User: How does this minibinder sit on its target, a bacterial 3-hydroxyacyl-CoA dehydrogenase C-terminal domain-containing protein?

Target: MKKEQSGYVLDSLLIPLLVAGLKLWANGVADAATIDKTWMIATGSPFGPMAILDKNGMKTNYNIFNELAKTDPSLQQPAEKLKAELVDTNKLGEATGEGFYQYPNPAYLAKDFLSLSD

Starting design: MSFKELLKKLIDLSEEIFDKGKKEFDKIRKKIIKVLKKLAKKTKKKNKIVYVAVMMLLKIFEDFPDNPEFVIFILKQFYKFFKKLKN

Folding the sequences together gives this model.
């Protein structure tokens, strides 16, 4: 078991963070890379919420967010955007070679990813 | 208020909510939200990383009023970042 990665990929206590990342992305506040860069710079974490979504898989993510949207209407549009842009286009995450990032060489693994450029 | 003055206020309020915890959570949370909204306006077109950090905190503070442990935990993760940024 990968204890460090379970804190970011398998830990259900991360769902509120993933919701925050999803909403920022869906509302056009920033792209996925910028959301992750911000989290990683600010906290020292080796991954951000959008990379975790790619590791989870977009069908799993959609099912979780769609269920949460039943009691939180502010998640309805973010969940449907995820479905339309990623699930329906087969950008399901690492397993399909593409999600928010391209695999096997996603931007968050690049040496200069955390450099403060525009 | 200036950007630096708003950061100082955010840091001071963060230390207050860390100390007082659940007892005064909602009162201090509302003050932090007001500061985060002002910081968002100051940074929106000037500093993308700071803007996104502020917006991430703002969403968490607004969306989870009934989970002080989570909200305080997240604020603690950003605290050092904002202290470095003030200096």
């Amino acid at each position: 078991m990968k204890k460090e990665q379970s804190g970011y990929v398998l830990d259900s206590l991360l769902i509120p963070l993933l919701v925050a990342g999803l909403k920022l992305w869906a509302n056009g506040v920033a792209d996925a890379a910028t959301i992750d860069k911000t989290w990683m710079i600010a906290t020292g974490s080796p991954f951000g919420p959008m990379a975790i979504l790619d590791k989870n898989g977009m069908k799993t993510n959609y099912n979780i967010f769609n269920e949460l949207a039943k009691t939180d209407p502010s998640l309805q549009q973010p969940a449907e955007k995820l479905k339309a842009e990623l699930v329906d286009t087969n950008k399901l995450g690492e397993a399909t070679g593409e999600g928010f990032y391209q695999y096997p060489n996603p931007a968050y693994l690049a040496k200069d990813f955390l450099s403060l450029s525009d | 208020m200036s950007f630096k003055e708003l950061l100082k206020k955010l840091i001071d309020l963060s230390e207050e909510i860390f100390d007082k915890g659940k007892k005064e959570f909602d009162k201090i949370r509302k003050k932090i939200i007001k500061v985060l909204k002002k910081l968002a306006k100051k940074t929106k077109k000037k500093n993308k990383i700071v803007y996104v950090a502020v917006m991430m905190l703002l969403k968490i503070f607004e969306d989870f009023p009934d989970n002080p442990e989570f909200v305080i935990f997240i604020l603690k993760q950003f605290y050092k970042f904002f202290k470095k940024l003030k200096n």

Expert: The structures and the effect of every edit are computed predictions, not measurements. Along the binder's second helix, Lys48, Ile49, Tyr51, Val52 and Met55 cover target Val29, Thr34, Ile35 and Thr38. Binder Met56 meets target Leu24 and Trp39, Ile60 rests on target Ala20, and Asp63 forms a salt bridge with target Lys23.

Binder Phe64, in a loop, and Phe70, in the third helix, share target Pro16. Further along, binder Ile74, Gln77, Phe78 and Phe81 cover target Trp39, Ile41, Ala42 and Thr43. Each mutant is built on and compared with the best design so far, the incumbent.

User: Does A53V/F70W improve complementarity at the interface?

Expert: No, predicted binding worsens sharply, and no reliable pose remains. Binder Ala53 only grazes target Thr38, while Phe70 lies against target Pro16. Both replacements are larger, so crowding is plausible, but either could be responsible.

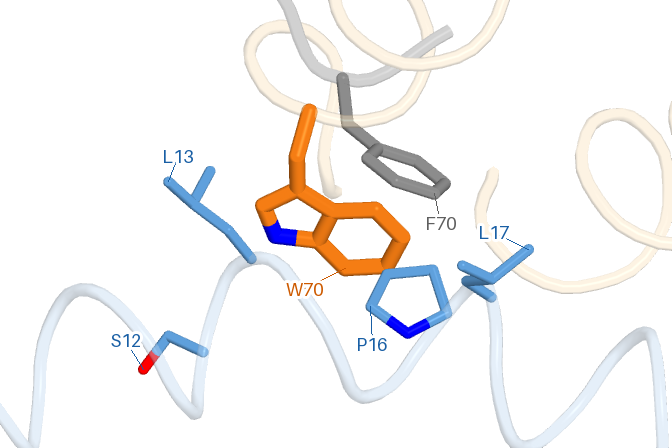
F70W beside target Leu13, Pro16 and Leu17, with the old side chain gray, the new one orange and target residues blue. Throughout, dashed lines are the polar contacts of just the one model drawn; the description keeps to bonds found in a majority of the models.

User: Assume F78Y/F81Y is introduced. Is binding predicted to drop?

Expert: Yes, it's predicted to drop steeply, leaving the binder's placement uncertain. The two phenylalanines cover target Trp39, Ile41 and Ala42. Tyrosine adds a hydroxyl to each ring, which may be costly to bury against such nonpolar side chains.

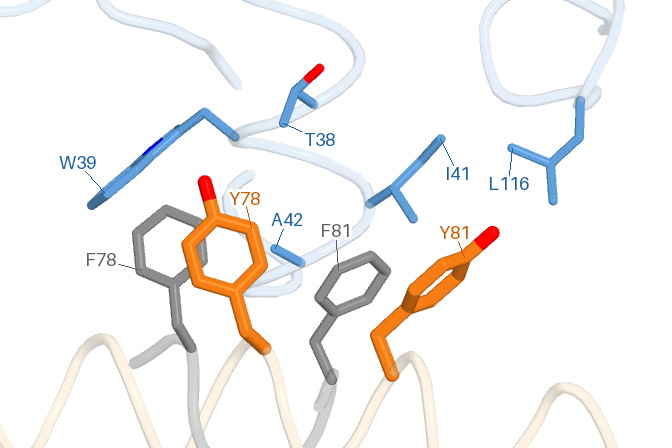
F78Y/F81Y overlaid on the earlier pose, near target Trp39, Ile41 and Ala42.

User: Characterise the binding outcome of K22E/N67D.

Expert: Predicted binding improves, and this mutant becomes the incumbent. Neither binder position, 22 in the first helix or 67 in a loop, holds a contact with the target before or after. Elsewhere, binder Ile49 gains contact with target Ile41. Added negative charge might help this lysine-rich binder indirectly, but the contacts don't establish a cause.

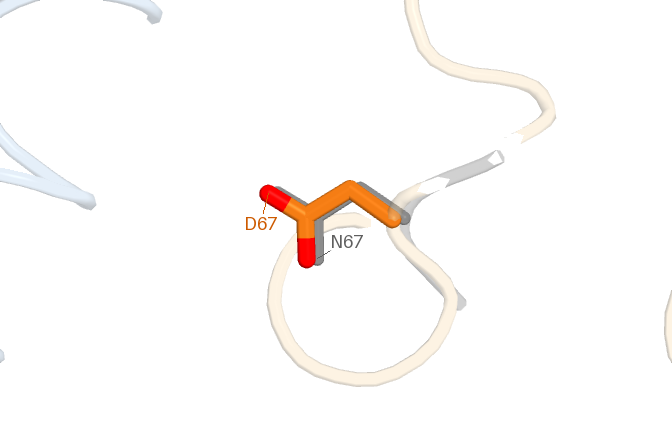
N67D, with no target residue near enough to draw.

User: Does K48I/Q77I make for a better fit?

Expert: No, modelled binding is far worse. Binder Lys48 rests on target Thr34, whereas isoleucine only brushes that residue and target Val29. Ile77 keeps glutamine's contact with target Thr43, and binder Ile49 trades target Ile41 for Lys37. Both edits remove polar groups beside threonines, which may matter.

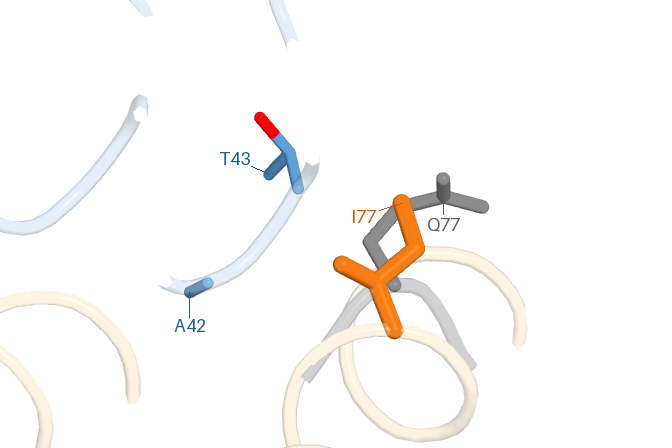
Q77I beside target Ala42 and Thr43.

User: With M56Q/F81L, is binding expected to fall?

Expert: Yes, it's expected to fall a long way, with no dependable pose. Binder Met56 lies on target Leu24, and Phe81 on target Ile41 and Ala42. Glutamine brings an amide to a greasy patch, and leucine offers less surface than the ring. Either could undermine the packing.

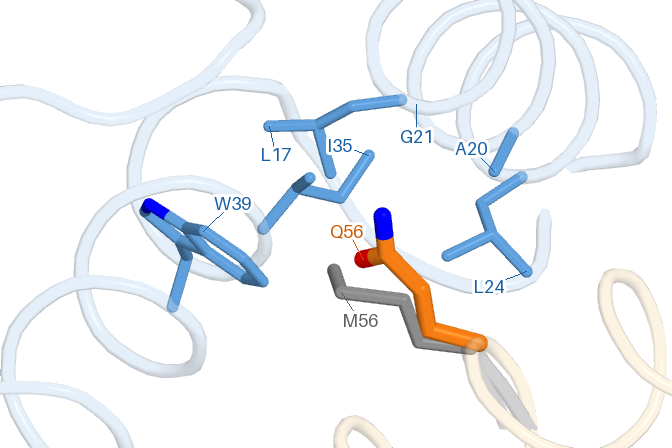
M56Q overlaid on the earlier pose, near target Ala20, Leu24, Ile35 and Trp39.

User: What is the outcome of D26S/V52E?

Expert: Predicted binding is severely impaired, and the binder can't be placed reliably. Binder Asp26 has no lasting target contact, but Val52 nestles against target Ile35 and Thr38. Burying a charge there is the likelier problem, though the edits aren't tested separately.

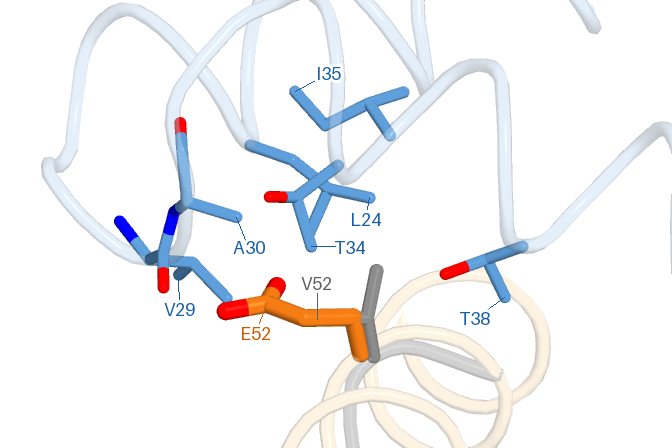
V52E overlaid on the earlier pose, near target Val29, Ile35 and Thr38.

User: Does K48S/Y51M improve complementarity?

Expert: No, predicted binding worsens. The short Ser48 scarcely reaches target Thr34, where lysine packs, and Met51 only skims target Val29, as tyrosine does in the incumbent. Binder Asn47 gains hydrogen bonds to the backbone of target Val29 and Asp31 and contact with Ala30, apparently without compensating.

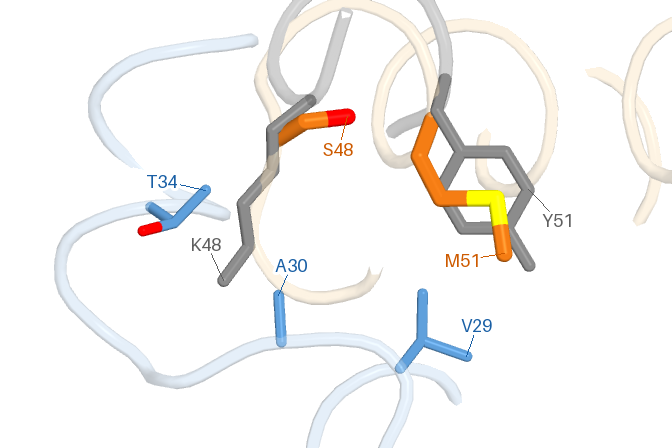
K48S/Y51M beside target Val29, Ala30 and Thr34.

User: Suppose A53V/I60L is introduced. Is binding predicted to drop?

Expert: Yes, a large drop is predicted, without a trustworthy pose. Binder Ile60 fits against target Ala20, and leucine's different branching may suit that spot poorly. A53V, beside target Thr38, again accompanies a lost pose, suggesting limited room without proving it.

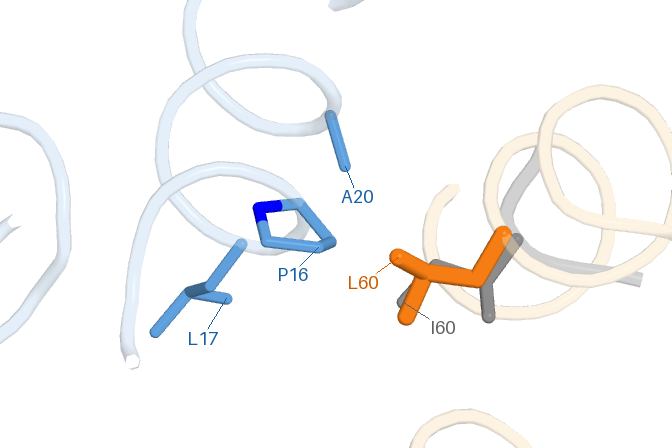
I60L beside target Pro16, Leu17 and Ala20.

User: Characterise the outcome of K48E/I49M.

Expert: Computed binding is greatly impaired. Yet Glu48 still meets target Thr34, and Met49 keeps isoleucine's contacts with target Thr38 and Ile41, so the contacts don't explain the loss. Charge reversal or methionine's flexibility might contribute.

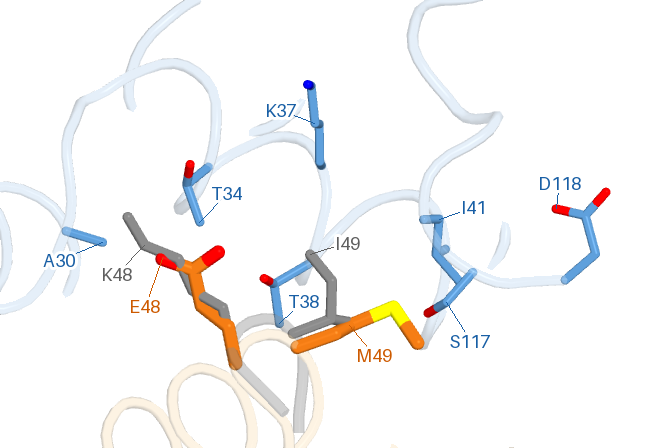
K48E/I49M beside target Thr34, Lys37, Thr38 and Ile41.

User: Does K48L/F81E suit the interface better?

Expert: No, predicted binding is much weaker, and no clear pose emerges. Leucine removes the charge beside target Thr34, while glutamate replaces the ring covering target Ile41 and Ala42. A carboxylate probably suits that nonpolar patch badly, although both edits may cost something.

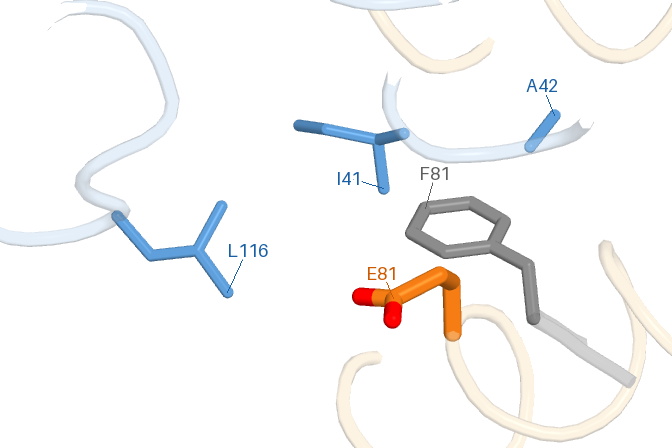
F81E beside target Ile41, Ala42 and Leu116.

User: Would K48W/F73V be expected to lower binding?

Expert: Yes, predicted binding falls heavily, and the pose is unresolved. Tryptophan may be too bulky where binder Lys48 meets target Thr34, and valine may be too short to replace Phe73 against target Leu13.

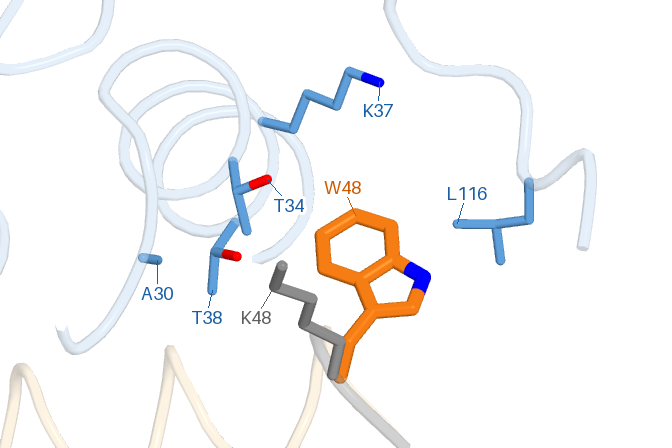
K48W beside target Ala30, Thr34, Lys37 and Thr38.

User: How does A53E/F64Y fare?

Expert: Modelled binding is badly impaired, with no convincing placement. Glutamate adds size and charge near target Thr38, and tyrosine adds a hydroxyl to the ring on target Pro16. Tight space at binder position 53 would fit both valine mutants too, but each has a second edit.

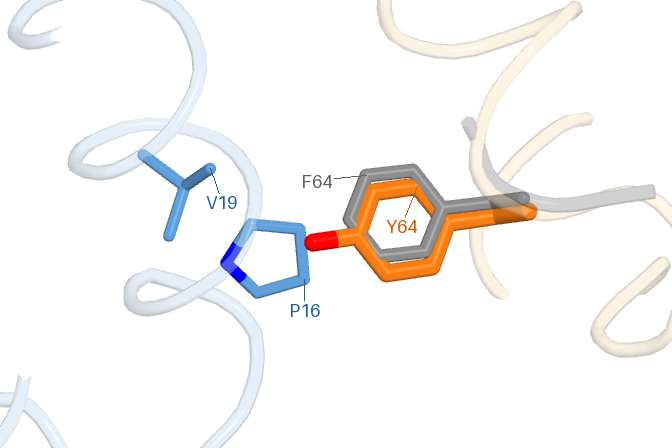
F64Y beside target Pro16 and Val19.

User: Does K59I/E69S improve complementarity?

Expert: Yes, predicted binding improves greatly, making this the incumbent, with K22E/N67D retained. Binder Lys59 only brushes target Leu24 and Asn27, whereas Ile59 settles against target Ala20, Lys23 and Leu24. Isoleucine plausibly fills a nonpolar patch while removing a positive charge near the target's lysine. Binder position 69 has no stable contact in either form, and Gln77 gains contact with target Trp39. The contacts point to K59I, but a contribution from E69S can't be excluded.

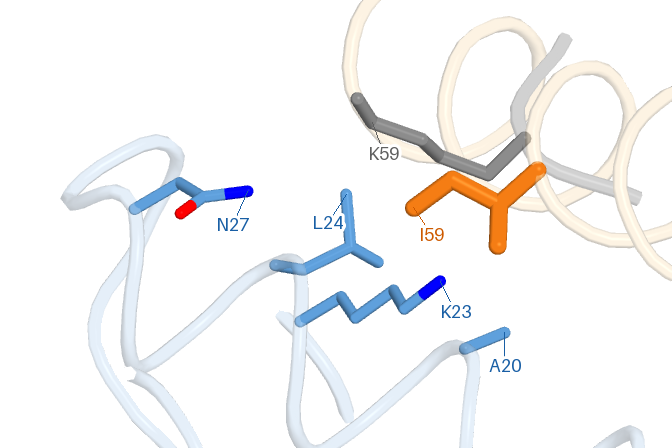
K59I beside target Ala20, Lys23, Leu24 and Asn27.

User: Assume D19E/Q77L is introduced. Is binding predicted to drop?

Expert: Yes, it's predicted to drop sharply. Binder position 19 holds no target contact either way. Leu77 keeps glutamine's contact with target Thr43 but loses Trp39. Binder Met56 gains target Ile35, Thr38 and Trp39 while Ile60 leaves target Ala20, suggesting a shift in packing.

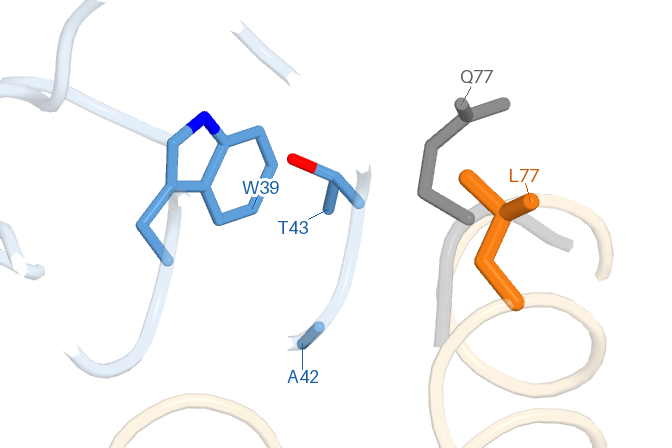
Q77L beside target Trp39, Ala42 and Thr43.

User: Characterise the outcome of M55E/V71P.

Expert: Predicted binding is about unchanged, so the incumbent stays. Binder Met55 lightly touches target Leu24 and Val29, and Glu55 rests on that valine, perhaps with its charge exposed. Position 71 makes no steady contact as valine or proline. Binder Met56 and Phe81 gain target Trp39 and Ile41 respectively, while binder Phe64 and Gln77 lose target Val19 and Trp39.

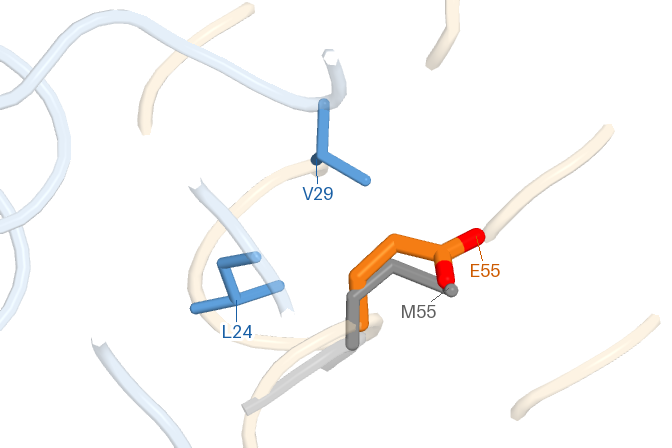
M55E beside target Leu24 and Val29.

User: Does I17L/Q77L improve the fit?

Expert: No, computed binding is far worse. Binder position 17 has no lasting target contact before or after. Leu77 again keeps only target Thr43, though binder Met56 gains target Trp39. Losing position 77's tryptophan contact seems an insufficient explanation, since M55E/V71P tolerates that. A need for glutamine's polarity or shape would fit the isoleucine and both leucine mutants.

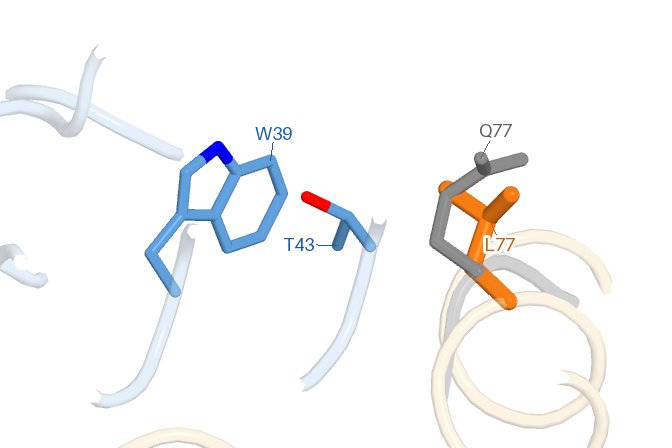
Q77L beside target Trp39 and Thr43.

User: With I49Q/F81L, is binding expected to fall?

Expert: Yes, it's expected to fall. Binder Ile49 sits on target Thr38, whereas glutamine only skims target Lys37, Thr38 and Ile41. Leu81 loses the ring's contact with target Ala42, and binder Lys48 leaves target Thr34. This end of the interface appears to loosen.

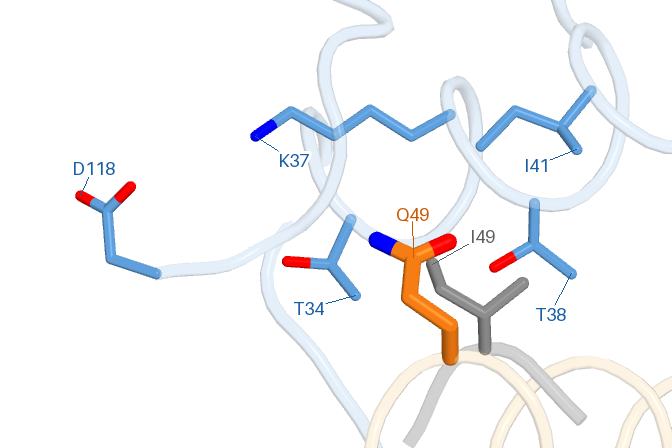
I49Q beside target Thr34, Lys37, Thr38 and Ile41.

User: What is the outcome of M55R/D63S?

Expert: Predicted binding is strongly impaired. Binder Asp63 forms a salt bridge with target Lys23, despite the like charge of target Asp72 nearby, and serine hardly reaches that lysine. Arg55 rests on target Val29, and binder Gln77 loses target Trp39. The missing bridge is a plausible cause, but tolerance of glutamate at 55 doesn't show that arginine is harmless.

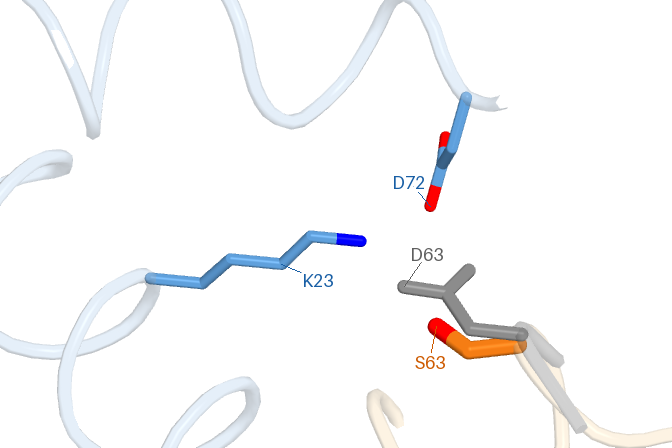
D63S beside target Lys23 and Asp72.

User: Which design comes out best?

Expert: The one carrying K22E/K59I/N67D/E69S, which has a confidently modelled interface and far better predicted binding than the start.

Final design: MSFKELLKKLIDLSEEIFDKGEKEFDKIRKKIIKVLKKLAKKTKKKNKIVYVAVMMLLIIFEDFPDDPSFVIFILKQFYKFFKKLKN

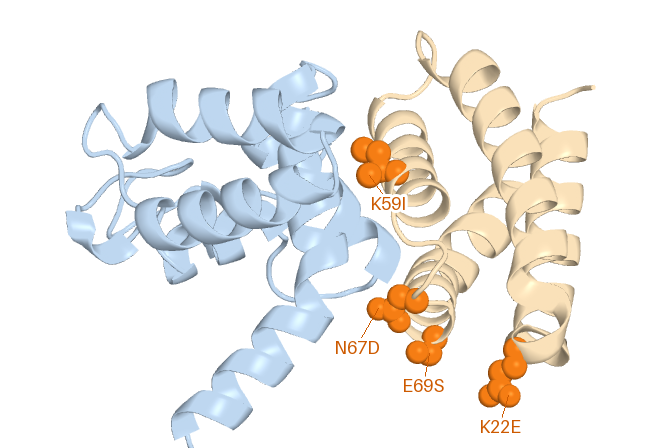
The final complex, with the target pale blue, the binder pale orange and side chains changed from the start as orange spheres.

User: What does this target want from a binder?

Expert: The predictions favor a closely fitted nonpolar face. On the binder's second helix, that means aliphatic Ile49 and Val52 on target Thr38, Met56 on target Leu24, and Ile59 and Ile60 around target Ala20. Binder Phe64 and Phe70 supply rings around target Pro16, while binder Ile74, Phe78 and Phe81 cover target Trp39 and Ala42.

They also favor keeping certain polar binder residues: Asp63 opposite target Lys23, Gln77 against target Trp39 and Thr43, and Lys48, which in the final design lies on target Thr34 and hydrogen bonds to the backbone of target Val29.

They lean against charge or added polarity within the nonpolar face, extra bulk at binder position 53, swapping the interface phenylalanines, and aliphatic replacements at 48 or 77. Because the edits come in pairs, each single-position preference remains an inference.